Engineer: The target is a histidine phosphatase family protein from Bacillales.

Target sequence: MTSTKLYLVRHGQTEWNAQSRIQGHLDSPLTEYGTKQAVWAGEALREVTFDIIYASSSGRTVRTAEIVREYSMNTAVPIIVSDNLREKYNGSWEGQLQEHLNQQYPEEHHAYWHTPHLYRPVSGESFYDVRNRAVPEVRSIIAAHPGQTILIVTHTIPLKLIMAHFEGRELEHIWNPPFLHPACLCMVELRDHQPVIHLNGDISHFKE

Starting minibinder: MKKKKQLKFISGRMSQLKESMQQAFYYLESLLKDKKVTKKELKDTAEEYLKEFKHELKFIEKSMDKLLNSDDDDDSADKE

The predicted pose of the binder on its target:
């Protein structure tokens, strides 16, 4: 058995997502819709038996992982929390409206979306800082679970960087399609250490 | 009560479409300014985002139709 299967899920929609407020290490609760998205993701995975679940340490990702575990019928599988899977730390920007950040820090906000490889944080992490912690963490998780089926619950920027790693895509193009909806599903199979991407940002499980 | 929840879900999905369109705008704008990006790469990227938007709009339309059919359903609450 030389096939390791990696399922990755972005947390469900949160209140700050719905308000267009930037998140990071600070947390906001799942919306009612976000909770339902996590239920749908779990239901879509009912035929998958996970050997282990990892979640970013944020409340929104832990809560999403718990819902997916319950509704996929993987209720006995442990959830291991990892700080290295957290969203990009955005420092003083956290909790602020995207519109306000664009007005107050127009050059930095522009770089965040247009030239992420040149982005210099006002405070917090660069996109490279996130890559340098999230990608090695995923590689370590894969190495620790050879031939197993793994679920990882994380956030937009870590997930974009992880998928870019498996695609061989440069960080400059991190905002390429697809848009990673809350509770979207990615699936990567490691066949003799070679990544095969089966799902990237899939939302076919959303019923509403 | 079901209509109220359906409206919240439609609103949630519309918010996500708004975010996806904003990401697409920023990224396509950056590609347009990059001389190393081929015309084909730009077109393929734009078409992929357009496909995503069309899928989301169709789903939102279906959700709106369900809401309107809920309003048009015969009220059978007084069943014999």
């Amino acid at each position: 058995m030389t096939s390791t299967k990696l399922y990755l899920v972005r947390h469900g929609q949160t209140e700050w997502n719905a308000q267009s407020r930037i998140q990071g290490h600070l947390d906001s609760p799942l919306t009612e819709y976000g909770t339902k998205q996590a239920v749908w993701a779990g239901e879509a995975l009912r035929e998958v038996t996970f050997d282990i679940i990892y979640a970013s340490s944020s409340g929104r990702t832990v809560r999403t992982a718990e819902i997916v575990r319950e509704y996929s019928m993987n209720t006995a599988v442990p959830i291991i929390v990892s700080d290295n899977l957290r969203e990009k730390y955005n420092g003083s920007w956290e909790g602020q409206l995207q519109e306000h950040l664009n007005q107050q820090y127009p050059e930095e906000h522009h770089a965040y979306w247009h030239t992420p490889h040149l982005y210099r944080p006002v405070s917090g992490e660069s996109f490279y800082d996130v890559r340098n912690r999230a990608v090695p963490e995923v590689r370590s998780i894969i190495a620790a679970h050879p031939g197993q089926t793994i679920l990882i619950v994380t956030h937009t920027i870590p997930l974009k960087l992880i998928m870019a790693h498996f695609e061989g895509r440069e960080l400059e193009h991190i905002w390429n399609p697809p848009f990673l909806h809350p509770a979207c599903l990615c699936m990567v199979e490691l066949r003799d250490h070679q990544p095969v991407i089966h799902l990237n940002g899939d939302i076919s499980h959303f019923k509403e | 009560m079901k209509k109220k929840k359906q409206l919240k879900f439609i609103s949630g999905r519309m918010s996500q479409l708004k975010e996806s369109m904003q990401q697409a705008f920023y990224y396509l704008e950056s590609l347009l300014k990059d001389k190393k990006v081929t015309k084909k790469e730009l077109k393929d990227t734009a078409e992929e985002y357009l496909k995503e938007f069309k899928h989301e709009l169709k789903f939102i339309e279906k959700s709106m139709d369900k809401l309107l059919n809920s309003d048009d359903d015969d009220d059978s609450a007084d069943k014999e």

Analyst: The structures and binding effects we discuss may be plausible, but all are computed and none measured.

Engineer: What does R13Q do in the binder's first helix?

Analyst: The mutant is predicted to bind much more weakly. Binder Arg13 lies against target Tyr33 and Phe206 and hydrogen-bonds to the backbone of Glu208. Glutamine keeps only Tyr33, suggesting that arginine's reach matters. Binder Lys8 also loses its salt bridge to target Glu32.

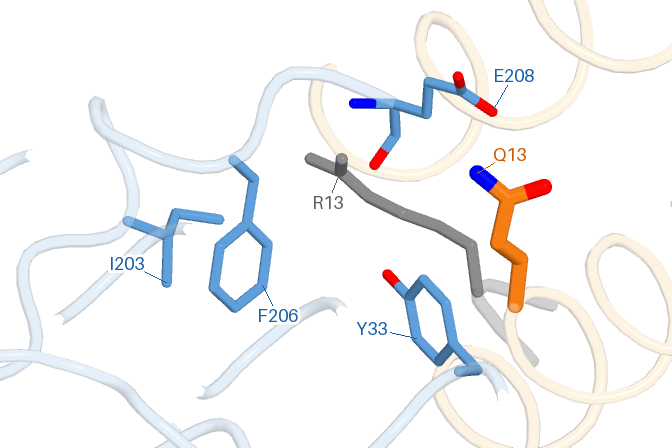
R13Q near target Tyr33, Phe206 and Glu208, with the old side chain gray, the new one orange and target residues blue. Here and below, any dashes link polar atoms that lie close in one sampled model; a bond that most other predictions lack is treated as absent in the text.

Engineer: And E56Q, in the second helix?

Analyst: It ranks far worse than the running best, the starting design. Binder Glu56 rests against target His181, which glutamine only grazes. The two are similar in size, so the negative charge may be what suits this histidine.

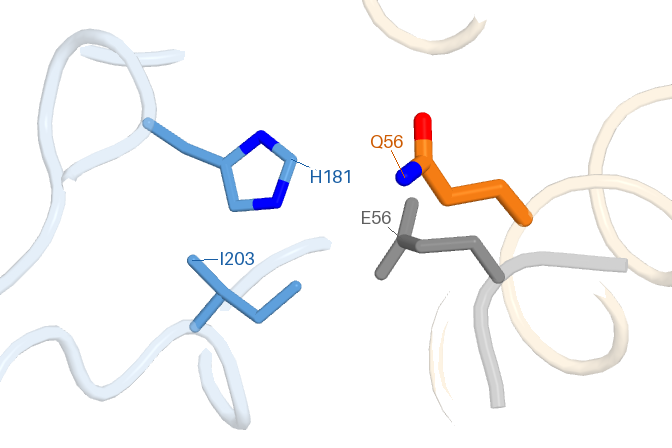
E56Q beside target His181 and Ile203.

Engineer: What about leucine there, E56L?

Analyst: Predicted affinity decreases sharply. Leucine just brushes target His181 and Ile203, and the binder shifts, with its Phe9 and Arg13 losing contacts. Neither a neutral amide nor a hydrophobic group appears able to replace the carboxylate.

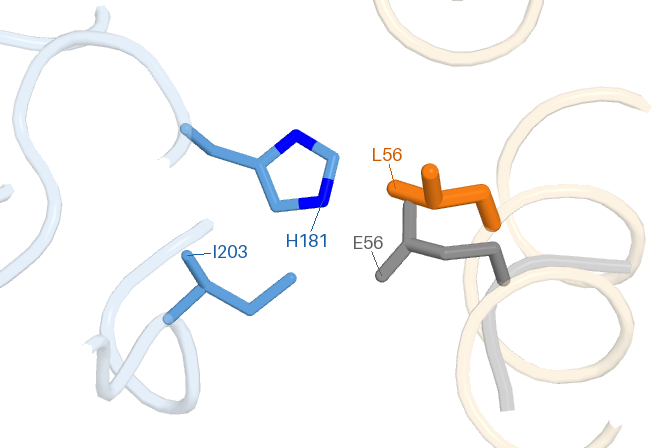
E56L with target His181 and Ile203.

Engineer: How does the neighboring H55M fare?

Analyst: Predicted binding is weaker. Methionine touches target Ile203 just as binder His55 does. Binder Glu56 gains a hydrogen bond to target His181, but binder Phe59 leaves target Lys207 and Glu208, so the cost may be indirect.

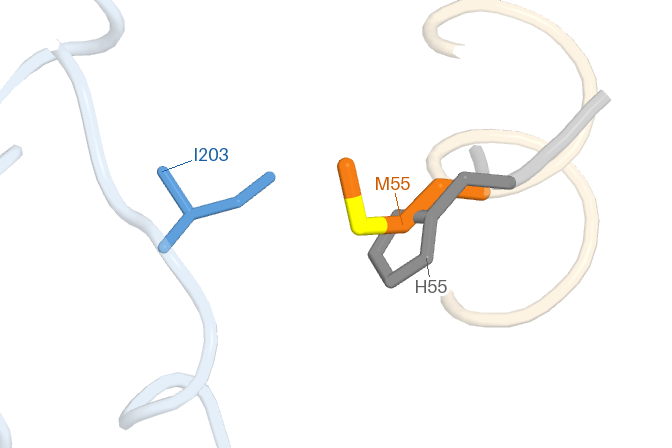
H55M next to target Ile203.

Engineer: What happens with E52M?

Analyst: It is predicted to bind far worse. In the second helix, binder Glu52 sits against target Pro178 and hydrogen-bonds to the backbone of Phe179. Methionine touches Phe179 and His181 instead, without that bond. The polar link probably helps position the helix on this loop.

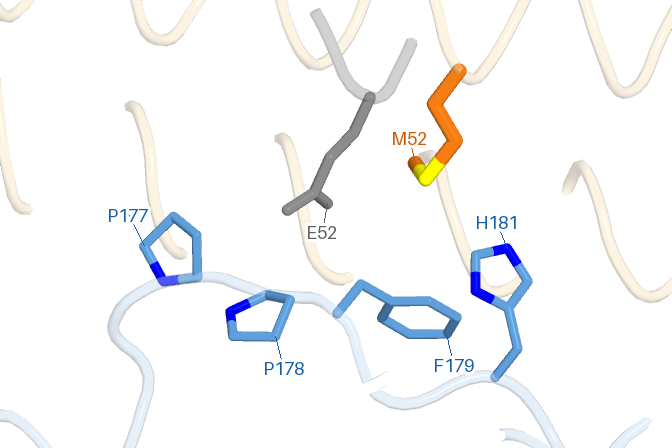
E52M along the target loop from Pro177 to His181.

Engineer: Suppose F9Y, Q23N, Y27Q and E48R come together.

Analyst: That mutant ranks far worse. On the first helix, Tyr9 keeps target Tyr33 and Lys36 but loses Glu32 and Glu208. The shorter Asn23 gives up target Trp175. Binder Gln27 bonds to that residue's backbone, but lacks the tyrosine's contacts with target His173 and Asn176. On the second helix, Arg48 hardly reaches target Pro177. The blame cannot be assigned to one mutation.

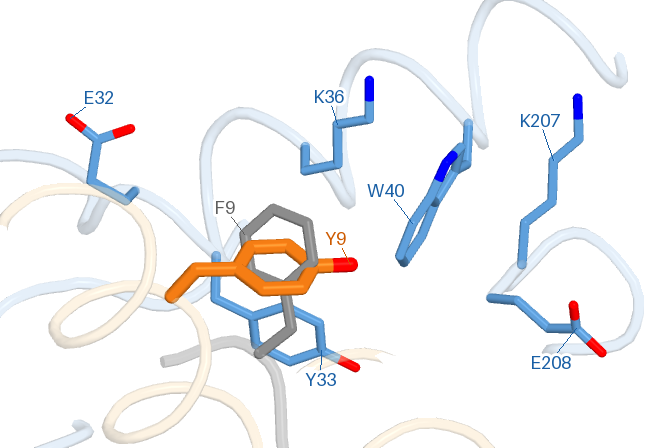
F9Y near target Glu32, Tyr33, Lys36 and Glu208.

Engineer: And F9Y with Y27K, E48D and E52D?

Analyst: Predicted binding is much weaker, and the binder cannot be placed reliably, so the new contacts are unknown. Lysine removes binder Tyr27's ring from target His173, Trp175, Asn176 and Pro177, while the aspartates shorten two side chains facing the same loop. Any of the mutations could contribute.

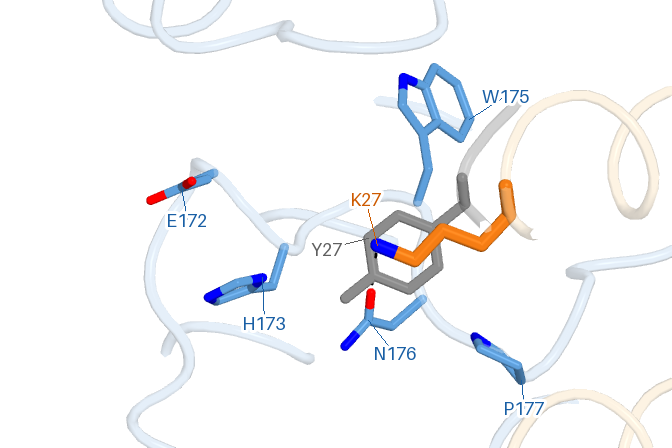
Y27K by target His173, Trp175, Asn176 and Pro177.

Engineer: What does K66R do, farther along the second helix?

Analyst: Predicted affinity is essentially unchanged. Binder Lys66 skims target Lys207, whereas arginine forms a salt bridge with target Glu208. That pairing brings no evident benefit, perhaps because it is exposed to water. Lysine stays.

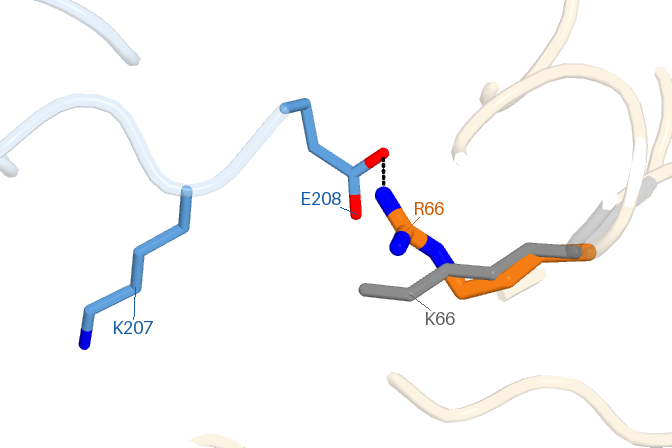
K66R near target Lys207 and Glu208.

Engineer: How about Q23W, in the middle of the first helix?

Analyst: The mutant is predicted to bind much more weakly. Binder Gln23 touches target Trp175 and Phe179 and hydrogen-bonds to the Trp175 backbone. Tryptophan adds target Trp113, Thr156 and Lys160 but loses that bond. Binder Tyr27 also leaves target His173, and binder Glu52 leaves target Pro178, so the bulky ring may displace its neighbors.

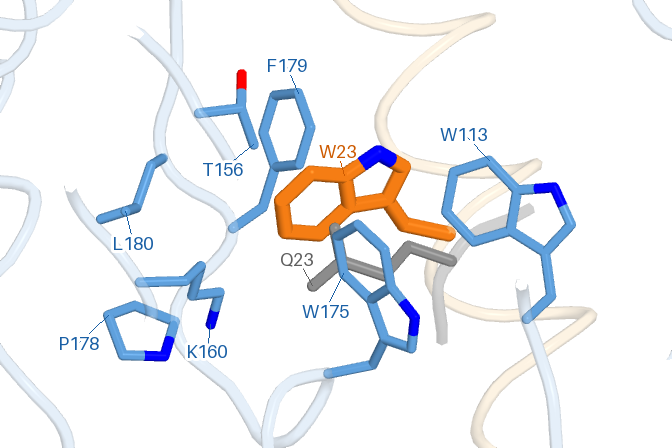
Q23W among target Trp113, Thr156, Lys160, Trp175 and Phe179.

Engineer: What comes of F9R, K18Q, Y27A and E52M?

Analyst: They rank far worse, with no dependable binding arrangement to inspect. Binder Lys18 has little target contact to lose, but the Phe9 and Tyr27 rings both have plenty. E52M is already costly alone, though its share here is unknown.

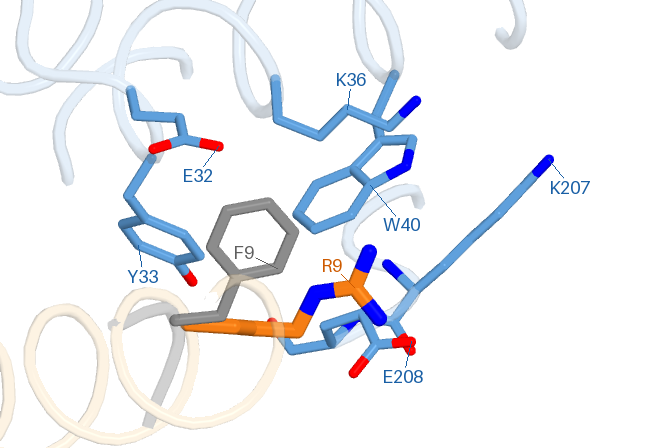
F9R, with the mutant overlaid on the earlier design's pose, near target Glu32, Tyr33 and Lys36.

Engineer: And K5R, F9I, Y26N and E52L?

Analyst: Predicted affinity decreases greatly. Binder Arg5 gains a salt bridge to target Glu32 but approaches the positive Lys36. Binder Ile9 keeps phenylalanine's partners except target Glu208, and binder Asn26 keeps target His114 but loses Trp113. Binder Leu52, like methionine, cannot make the side-chain bond to target Phe179, a plausible but unisolated cause.

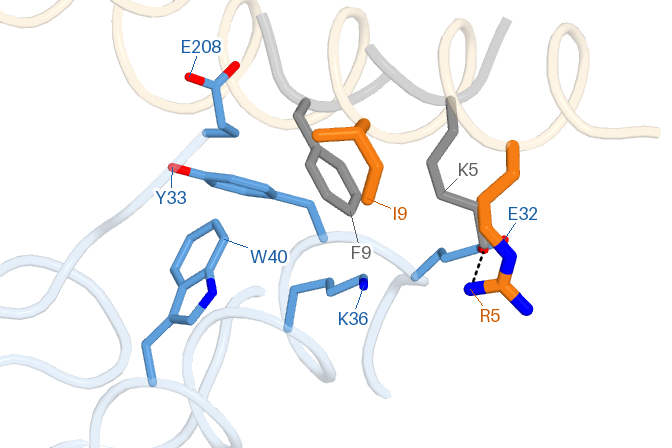
F9I and K5R around target Glu32, Tyr33 and Lys36.

Engineer: What about Q16D, S20D, E56D and F59Q?

Analyst: This mutant is predicted to bind far worse. Binder Asp16 keeps a hydrogen bond to target Gln37 but loses His181 and Pro182, although binder Asp20 now bonds to His181. Binder Asp56 and Gln59 make only glancing contact, with target His181 and Glu208 respectively. Aspartate retains Glu56's charge, so length may matter too, though the other mutations cloud that inference.

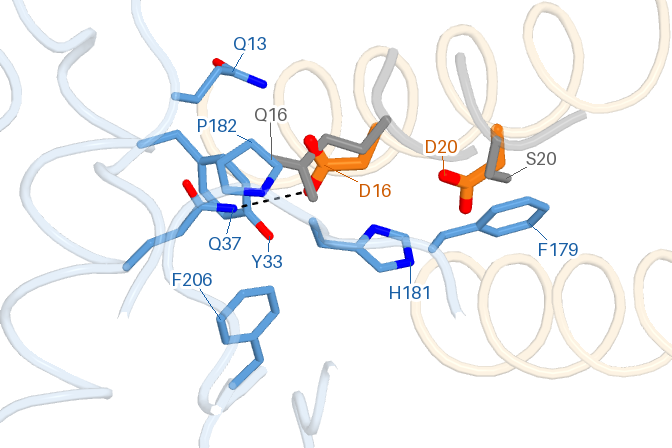
Q16D and S20D near target Gln37, Phe179, His181 and Pro182.

Engineer: How does E29L fare, late in the first helix?

Analyst: It ranks worse. Binder Glu29 both touches and hydrogen-bonds to target His114. Leucine preserves the touch alone, suggesting that this histidine prefers a polar partner.

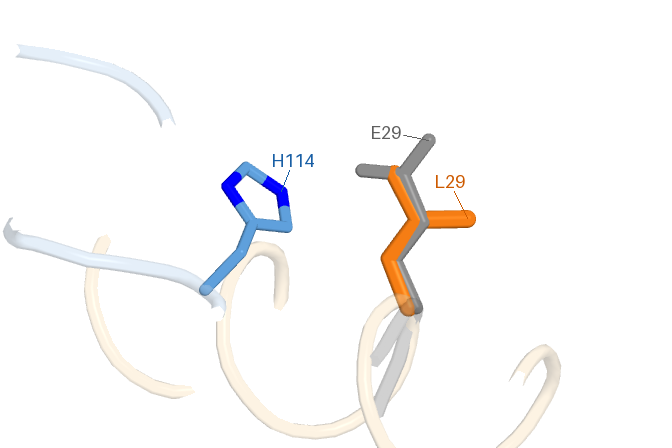
E29L beside target His114.

Engineer: What do F9I, G12D, Q16I and S30T do?

Analyst: The mutant is predicted to bind more tightly and becomes the running best, carrying all four forward. Binder Ile16 trades hydrogen bonds to target Gln37 and His181 for packing against Gln13, Tyr33, His181 and Pro182. Binder Asp12 keeps glycine's backbone bond to target Gln13 and adds contact with Gln13, Thr31 and Tyr33. Binder Ile9 holds only target Tyr33 and Lys36, and binder Thr30 touches target His114 more lightly than serine does.

Binder Gln6 also gains a hydrogen bond to target Glu208. Fuller packing around target Gln13 and Tyr33 may explain the improvement, but no mutation earns the credit alone.

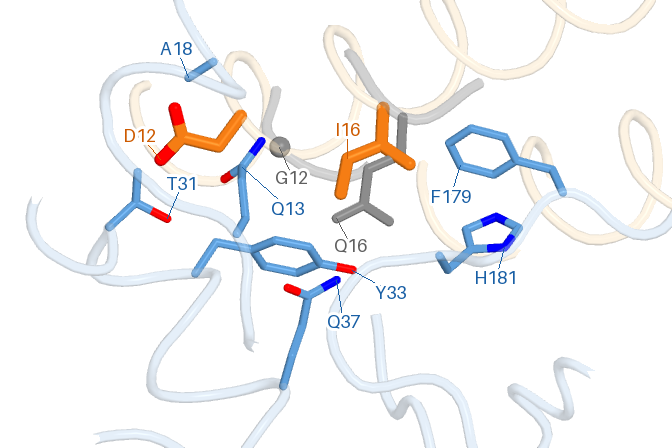
Q16I and G12D by target Gln13, Thr31, Tyr33, Gln37 and His181.

Engineer: On that design, what does Q6F do?

Analyst: Predicted binding is much weaker. Phenylalanine cannot replace binder Gln6's hydrogen bond to target Glu208 and finds no lasting partner. Binder Lys62, Ser63 and Lys66 lose Glu208 too, so the glutamine may steady the target's terminal residue for both helices.

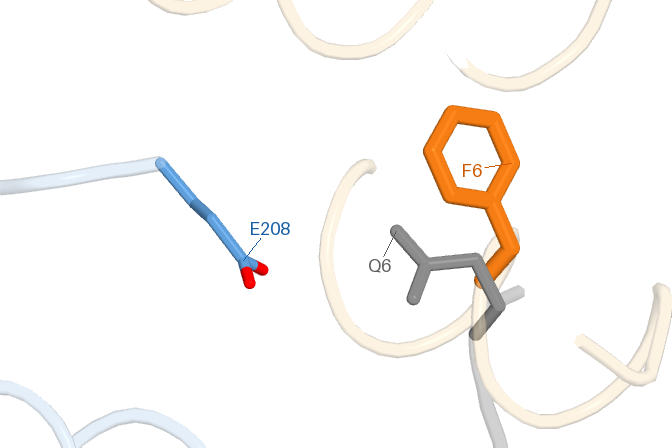
Q6F near target Glu208.

Engineer: And F59L, in the second helix?

Analyst: Predicted affinity increases, and this becomes the running best. Binder Phe59 now contacts target Ile203, Phe206 and Glu208; leucine keeps the latter two. The contacts don't explain the gain, though a smaller hydrophobic side chain may fit more comfortably.

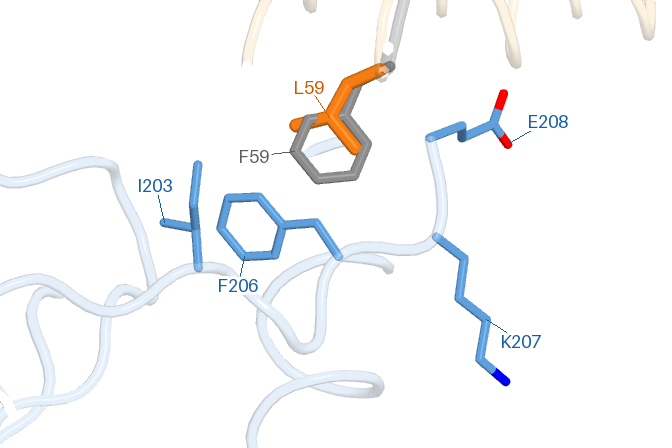
F59L among target Ile203, Phe206, Lys207 and Glu208.

Engineer: What about Q6Y, S20I, K33L and L59I?

Analyst: The mutant ranks far worse, and its placement on the target is too uncertain to read. It replaces binder Gln6, Ser20 and Leu59, which contact target Glu208, Phe179 and Phe206 respectively, plus Lys33, which only skims target His110. Another ring at binder position 6 echoes Q6F, but the cause is not isolated.

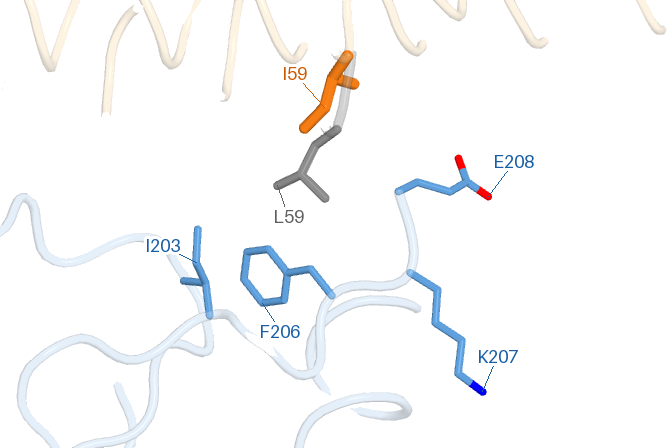
L59I near target Ile203, Phe206 and Glu208.

Engineer: Which design is best overall?

Analyst: The one carrying F9I, G12D, Q16I, S30T and F59L. It is predicted to bind better than the start, with a confidently modelled interface.

Final sequence: MKKKKQLKIISDRMSILKESMQQAFYYLETLLKDKKVTKKELKDTAEEYLKEFKHELKLIEKSMDKLLNSDDDDDSADKE

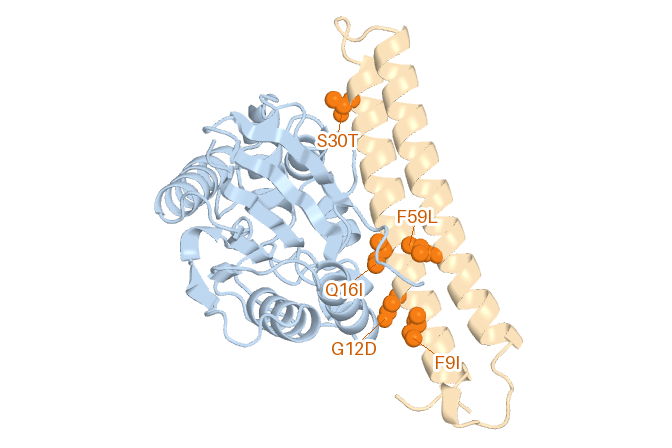
The whole final complex, with the target pale blue, the binder pale orange and side chains that differ from the start as orange spheres.

Engineer: So what does this target want from a binder?

Analyst: Around target Gln13 and Tyr33, the predictions favor binder Ile9, Asp12 and Ile16, supported only as a group with Thr30, alongside the long Arg13. At the target's tail, they favor a hydrogen-bond donor, binder Gln6, for Glu208 and a medium-sized hydrophobic residue, binder Leu59, for Phe206.

Along the target loop from His173 to His181, they favor keeping binder Gln23, Glu52 and Glu56, with His55 nearby against target Ile203. Binder Glu29 suits target His114. The aromatic binder Tyr26 and Tyr27 look worth keeping too, although neither is changed alone.

The predictions argue against hydrophobic replacements for those glutamates, neutralizing Glu56, shortening Arg13, and large rings at binder positions 6 and 23. Extra contacts alone do not ensure stronger predicted binding, especially when they cost a well-placed hydrogen bond.